User: Which surface does the binder cover on this target, a DUF2240 family protein from Geoglobus? The binder is a 91-residue minibinder.

Target: MLKPTIASAFRSKGKKKMDRKELTYTLSFDLKYFSHETSKKVVDLAEKKGLLSEEDGLLTPSFSFEDIDVPPGFKPDVNRIFRSEDVFERLLDEISLKLGKERADVIREINTRQMELGNILDGEVVAILYALENGIDVRNYIGEVEEEIFKK

Starting binder: MKLSKKERKKEKKKLKKILKELPEKGGNPDDFKQIIEAIEKLAKPLKDEKLKKAAKLIVEALEKFEDEGDEEYFIIARIIVAQLFKRIEDS

Folding the sequences together gives this model.
Amino acid sequence: MLKPTIASAFRSKGKKKMDRKELTYTLSFDLKYFSHETSKKVVDLAEKKGLLSEEDGLLTPSFSFEDIDVPPGFKPDVNRIFRSEDVFERLLDEISLKLGKERADVIREINTRQMELGNILDGEVVAILYALENGIDVRNYIGEVEEEIFKK
Amino acid sequence: MKLSKKERKKEKKKLKKILKELPEKGGNPDDFKQIIEAIEKLAKPLKDEKLKKAAKLIVEALEKFEDEGDEEYFIIARIIVAQLFKRIEDS
């Protein structure tokens, strides 16, 4: 859900780079996806998940946003965006600790793996795959992700 | 070749039912055969390279489950099937 949200913002402006203020404004006032404060949190979350990178005060998607399918009438669900963040955050912390890698490096590797898989899997699912490939126990996380996928 | 709109809806319903009926803990190979068959029926007419990659991931996870017995590989296969189903609905 977060990737379509970011892709929609950059495509609506026809830009590959935006500063944080402009991106926040696009989400809140132009697209009317969230309140201004919630839009700030969404931008922060996207950066935390490695979907945005910053260079010289400009944010750029770290993924091929032109390839993201954004359905007509798409409206992101705030509760789903931030619920997935809780699982992703905890899983990232576990991976970083167990492998002795910086969190930013773990995020980068997960996003690279996601792109290699054609961006068909959510970041949380790719993080589980990444953890399994590195011998990390995912029992405490996989159930929450499964519940999210199977709800109506 | 293309499935009709009715045929796609029927196959999606079958897959959804299979996914809901899969045991949360462990599974048997026959359940996975049905899932793979349903995905192949839905994915082949689309010729979607992303769907092919997802099907390959499902097969790989199931092979690891059969070889090593780790329940997590069965569960991740279920999750990938669910995400693939979502992509098929959107196509």

Reply: It covers helices and loops near the target's C-terminus. Target residues L117, I120, L121, V125, L129, L132, I142, I149 and F150 form a hydrophobic surface, interspersed with the charged D122, D137, R139 and E146. The binder's helix 4 makes most of the contacts, helped by helices 1 and 3. All structures and binding effects here are computed predictions, not experimental measurements.

User: Every mutation is in the binder, and the starting design is the current lead. How does L57Y compare with it in predicted affinity?

Reply: It is predicted to fall short. Leucine and tyrosine at this helix 3 position both rest against target L117, so the ring gains no new partner. Meanwhile, binder I76 loses target L129, and binder R87 loses its hydrogen bond to the target's I120 backbone. The bulkier side chain may nudge helix 4 out of place.

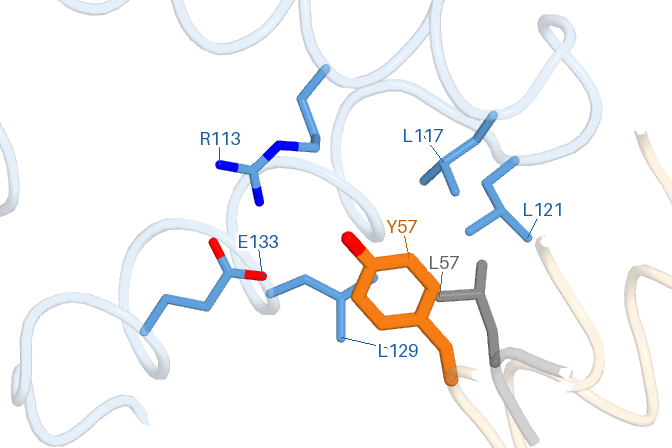
L57Y near target L117, L121 and L129, with the old side chain gray, the new one orange and target residues blue. These views use one predicted model apiece and draw its polar contacts as dashes; the text counts only contacts that most of the models share.

User: Do I76A and R87S together enhance predicted binding?

Reply: No, they reduce it. Both lie in helix 4. I76 packs against target I128, L129 and L132, whereas alanine only grazes the last two. R87 hydrogen-bonds to the backbone of target N119 and I120, while the short serine scarcely reaches I120. Binder E72 also loses its salt bridge with target R139. This trial cannot divide the blame between the mutations.

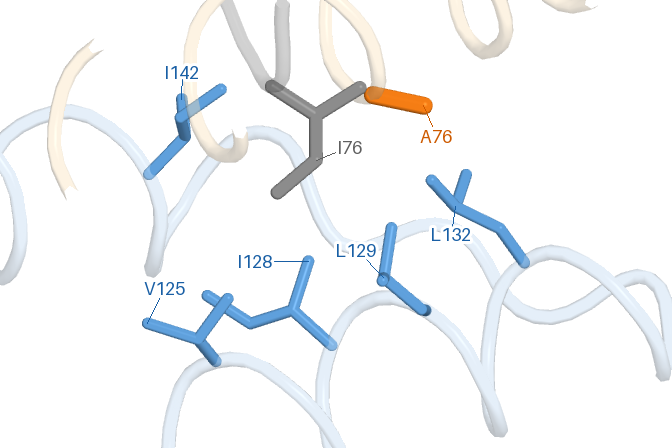
I76A with target I128, L129 and L132.

User: Does R78H strengthen the binder's modelled hold on the target?

Reply: No, the modelled hold gets weaker. R78, in helix 4, forms a salt bridge with target E146 and leans on F150. Histidine keeps only the F150 contact. It is shorter and mostly uncharged at neutral pH, so the missing charge pair is the likely cost.

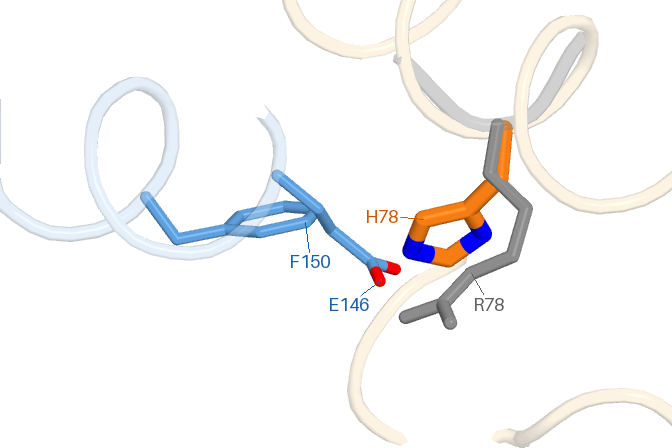
R78H with target E146 and F150.

User: Is the variant with A82G and K86N expected to bind worse?

Reply: Yes, worse. In helix 4, A82 sets its methyl group against target F150, while glycine hardly meets I149 or F150 and tends to destabilize helices. Asparagine removes K86's positive charge from beside target R80, which sounds helpful, but any such benefit appears outweighed. Neither mutation is tested alone.

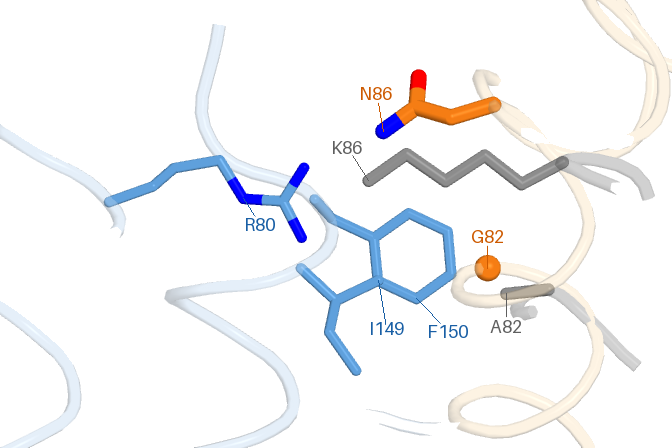
A82G and K86N with target R80, I149 and F150.

User: Where does E72R stand against the current lead in predicted affinity?

Reply: The prediction puts it behind. E72, early in helix 4, touches target L132, V138 and R139 and forms a salt bridge with R139, though it also sits near the negative D137. Arginine retains only L132. Reversing the charge probably trades attraction to R139 for repulsion.

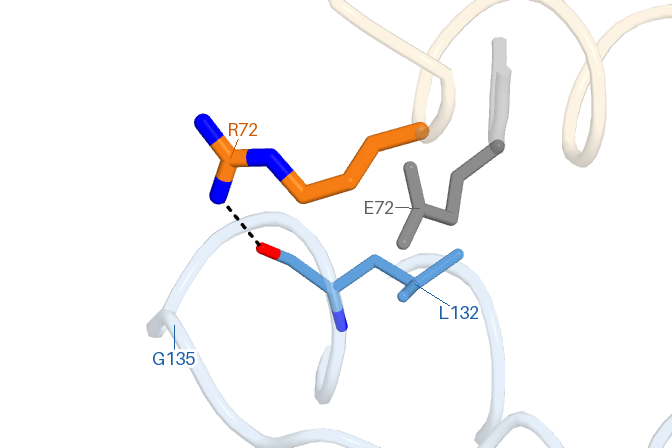
E72R near target L132 and G135, with the old binder laid onto the new pose.

User: Does combining K53R with I79Y improve computed binding?

Reply: No, computed binding drops sharply. K53, in helix 3, only brushes target E116 and L117, while I79, in the middle of helix 4, nestles against V125, I142 and E146. The variant has no reliable pose, so its contacts cannot be read. A tyrosine too large for that space is plausible, but K53R may contribute.

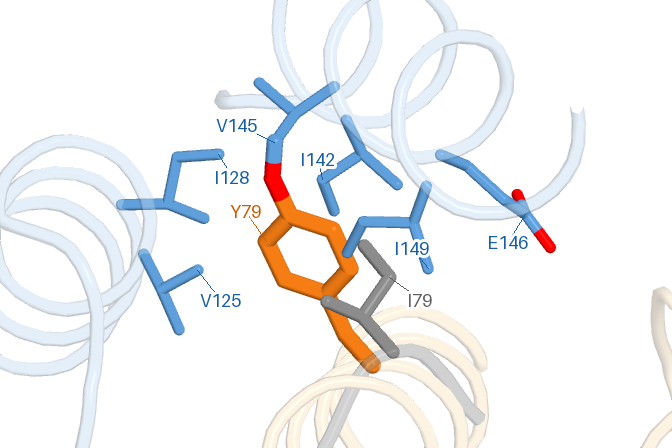
I79Y with target V125, I142, E146 and their neighbors.

User: Would I79K tighten the predicted grip?

Reply: No, it is predicted to be far weaker, again without a trustworthy pose. This single mutation shows that position 79 is sensitive in its own right. Although target E146 offers an opposite charge, lysine would also lie against the nonpolar V125 and I142. A compact hydrophobic side chain seems to suit this spot, which fits both substitutions.

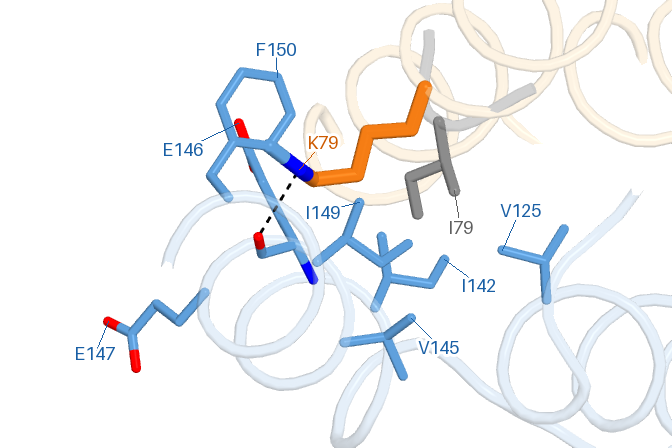
I79K with target V125, I142, E146 and nearby residues.

User: Should we expect I80V to bind worse?

Reply: Yes, worse binding is expected. I80, in helix 4, packs against target L121, and valine, one carbon shorter, barely reaches it. Binder Q83 also loses contact with target I149. Even this small trim seems to loosen the fit, so the starting design remains the current lead.

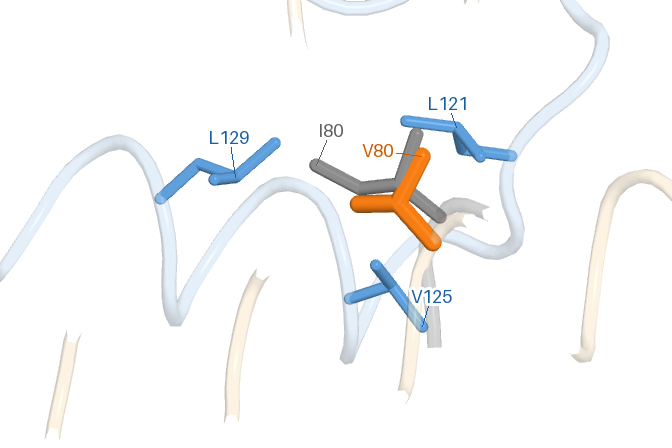
I80V with target L121, V125 and L129.

User: How does E72Q measure up to the current lead in the predictions?

Reply: It outperforms it in predicted affinity. Glutamine keeps glutamate's contacts with target L132, V138 and R139 and adds hydrogen bonds to the backbone of V138 and R139. Its neutral amide can donate such bonds and brings no negative charge near target D137. Binder D70 takes over the salt bridge with R139, so the gain probably comes without sacrificing a charge pair. E72Q is carried forward.

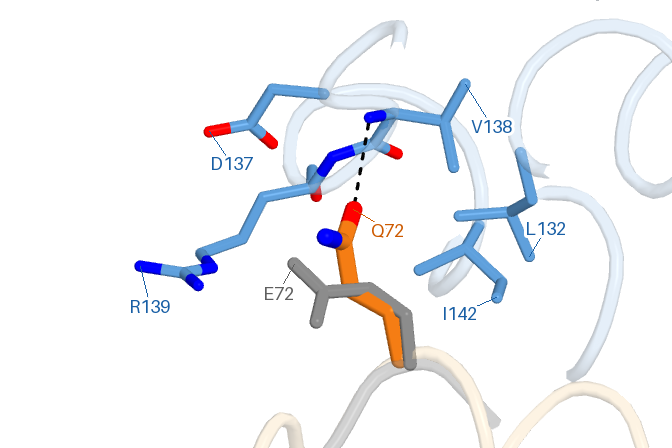
E72Q with target L132, D137, V138 and R139.

User: Does Q72N enhance binding in the model?

Reply: No, modelled binding declines. Asparagine has the same amide on a side chain one carbon shorter, and it touches only target L132. The backbone hydrogen bonds disappear, as does binder D70's salt bridge with target R139. The amide apparently needs glutamine's reach, so Q72 stays.

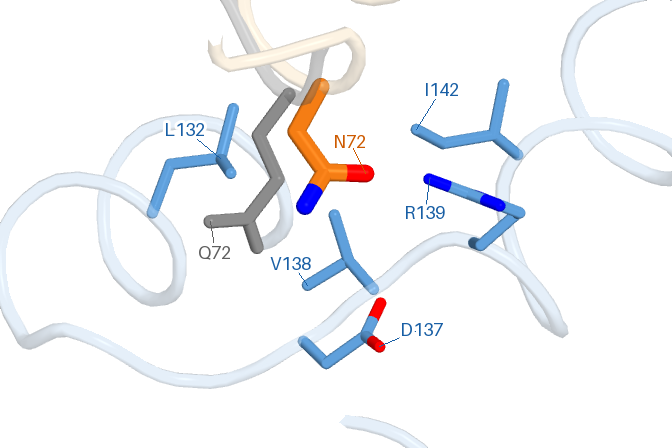
Q72N near target L132, V138 and R139, with the old binder overlaid on the new pose.

User: Is A54V predicted to strengthen the interaction?

Reply: Yes, it is predicted to strengthen it. A54, in helix 3, only skims target I120, whereas valine packs against L117, I120 and L121. Nearby contacts shift: binder L51 gains target I120, while binder K53 loses a hydrogen bond to the target's E116 backbone. The two added methyl groups likely fill a hydrophobic gap. A54V joins E72Q in the current lead.

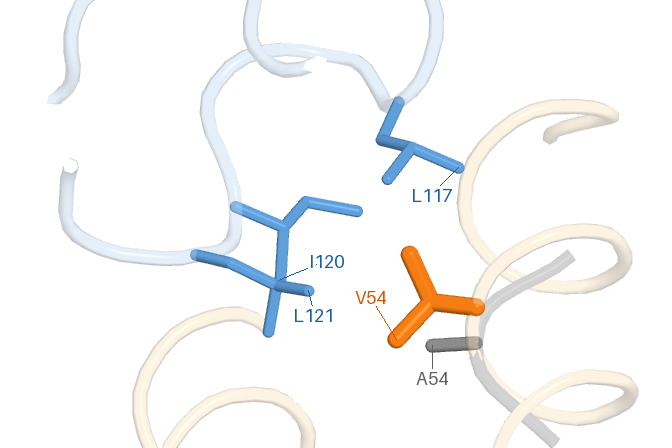
A54V with target L117, I120 and L121, with the old binder superimposed on the new pose.

User: Is P23M going to bind worse, according to the prediction?

Reply: No, it is predicted to bind about equally well. P23, in helix 1, has no consistent target contact, while methionine reaches F150. Methionine often packs well against aromatic rings, but this added contact brings no clear gain, and the current lead is unchanged.

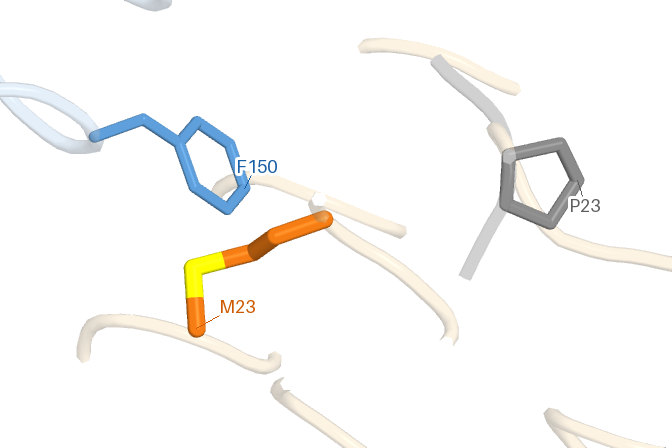
P23M near target F150, with the old binder laid onto the new pose.

User: How does the pair E11V and I76A compare in computed affinity?

Reply: It comes out ahead in the computation. Position 11, in helix 1, makes no lasting target contact with either side chain. At 76, isoleucine's packing against target I128, L129 and L132 gives way to faint contacts with L129, L132 and I142. Elsewhere, binder L19 gains target F150 and binder Q83 gains V125, while binder V54 and I80 lose L121.

These contacts do not readily explain the improvement. I76A also appears in the unfavorable trial with R87S, but both its partner and the background differ, so its own effect is unresolved. Both mutations are carried forward.

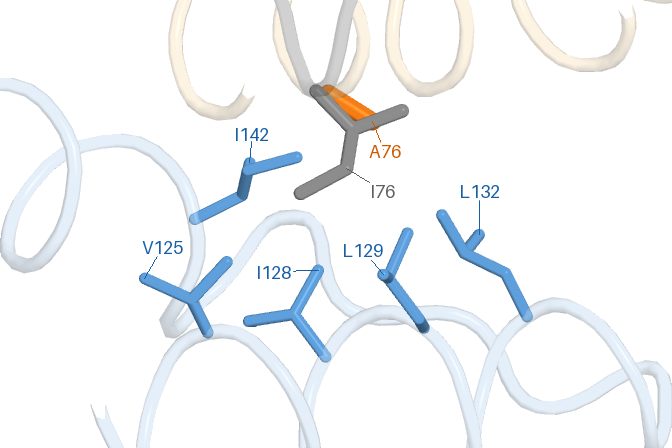
I76A with target L129, L132 and I142.

User: Do P23M and K50P together enhance predicted binding?

Reply: Yes, they enhance it. Methionine again reaches target F150, where proline has no stable contact. In helix 3, K50 touches target E116, L117 and G118, and proline keeps the last two. Binder K53 gains target L117, although binder R78 loses F150 and binder I75 loses E146. Proline may stiffen the backbone near the target's loop. P23M alone makes little difference on an earlier background, which hints at a role for K50P without isolating it. Both enter the current lead.

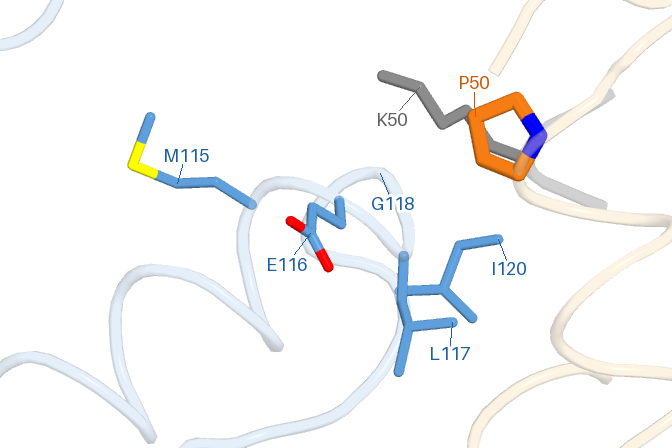
K50P with target E116, L117 and G118.

User: Do L51R and A82F strengthen the computed hold?

Reply: No, the computed hold gets much weaker. L51, in helix 3, hardly touches target I120, while arginine packs against it. Phenylalanine extends position 82's contact from target F150 to I149 as well. Yet binder L19 loses F150, I79 loses I142 and Q83 loses V125. The large ring may wedge helix 4 away, or arginine may disturb the binder's own packing; the trial cannot separate them.

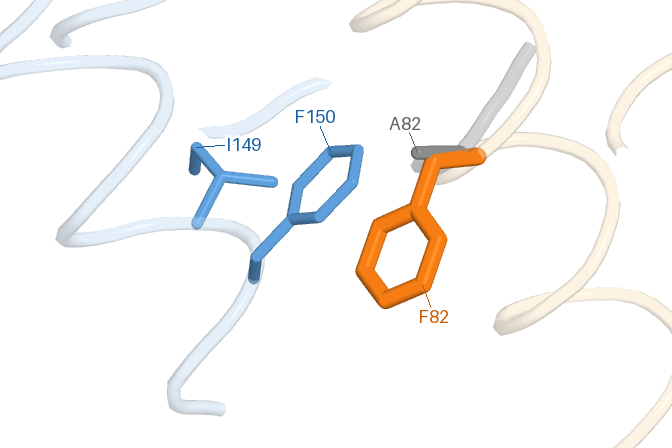
A82F with target I149 and F150.

User: Which design is best overall?

Reply: The one carrying E11V, P23M, K50P, A54V, E72Q and I76A. It is predicted to bind far better than the starting design, and its interface is modelled with confidence.

Final binder: MKLSKKERKKVKKKLKKILKELMEKGGNPDDFKQIIEAIEKLAKPLKDEPLKKVAKLIVEALEKFEDEGDEQYFIAARIIVAQLFKRIEDS

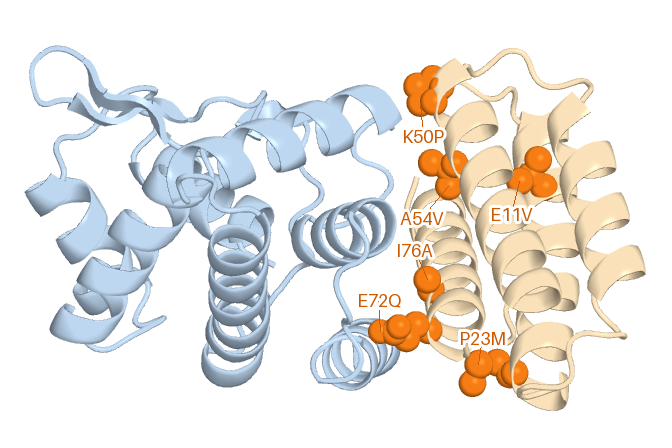
The final complex, with the target pale blue, the binder pale orange and side chains that differ from the start as orange spheres.

User: What does this target want from a binder?

Reply: The predictions favor a closely fitted helix 4 with hydrophobic contacts in the middle and polar anchors around them. Isoleucine suits binder position 79 against target V125 and I142, and is preferred over valine at 80. Glutamine at 72 reaches the target's V138 and R139 backbone, while binder D70 pairs with R139 and binder R78 with E146. Binder Q83 and R87 engage target D122 and I120 in the final model, though neither is tested alone.

In helix 3, the predictions favor valine at 54 and leucine at 57 against the target's L117 patch, with proline at 50 supported only in combination. Binder L19, M23 and A82 surround target F150, and keeping alanine at 82 is the cautious choice, since both pairs that replace it fare worse.

The predictions argue against lysine and probably tyrosine at 79, arginine or asparagine at 72, histidine at 78 and tyrosine at 57. They favor added bulk where it fills a gap and leaves the central contacts of helix 4 in place.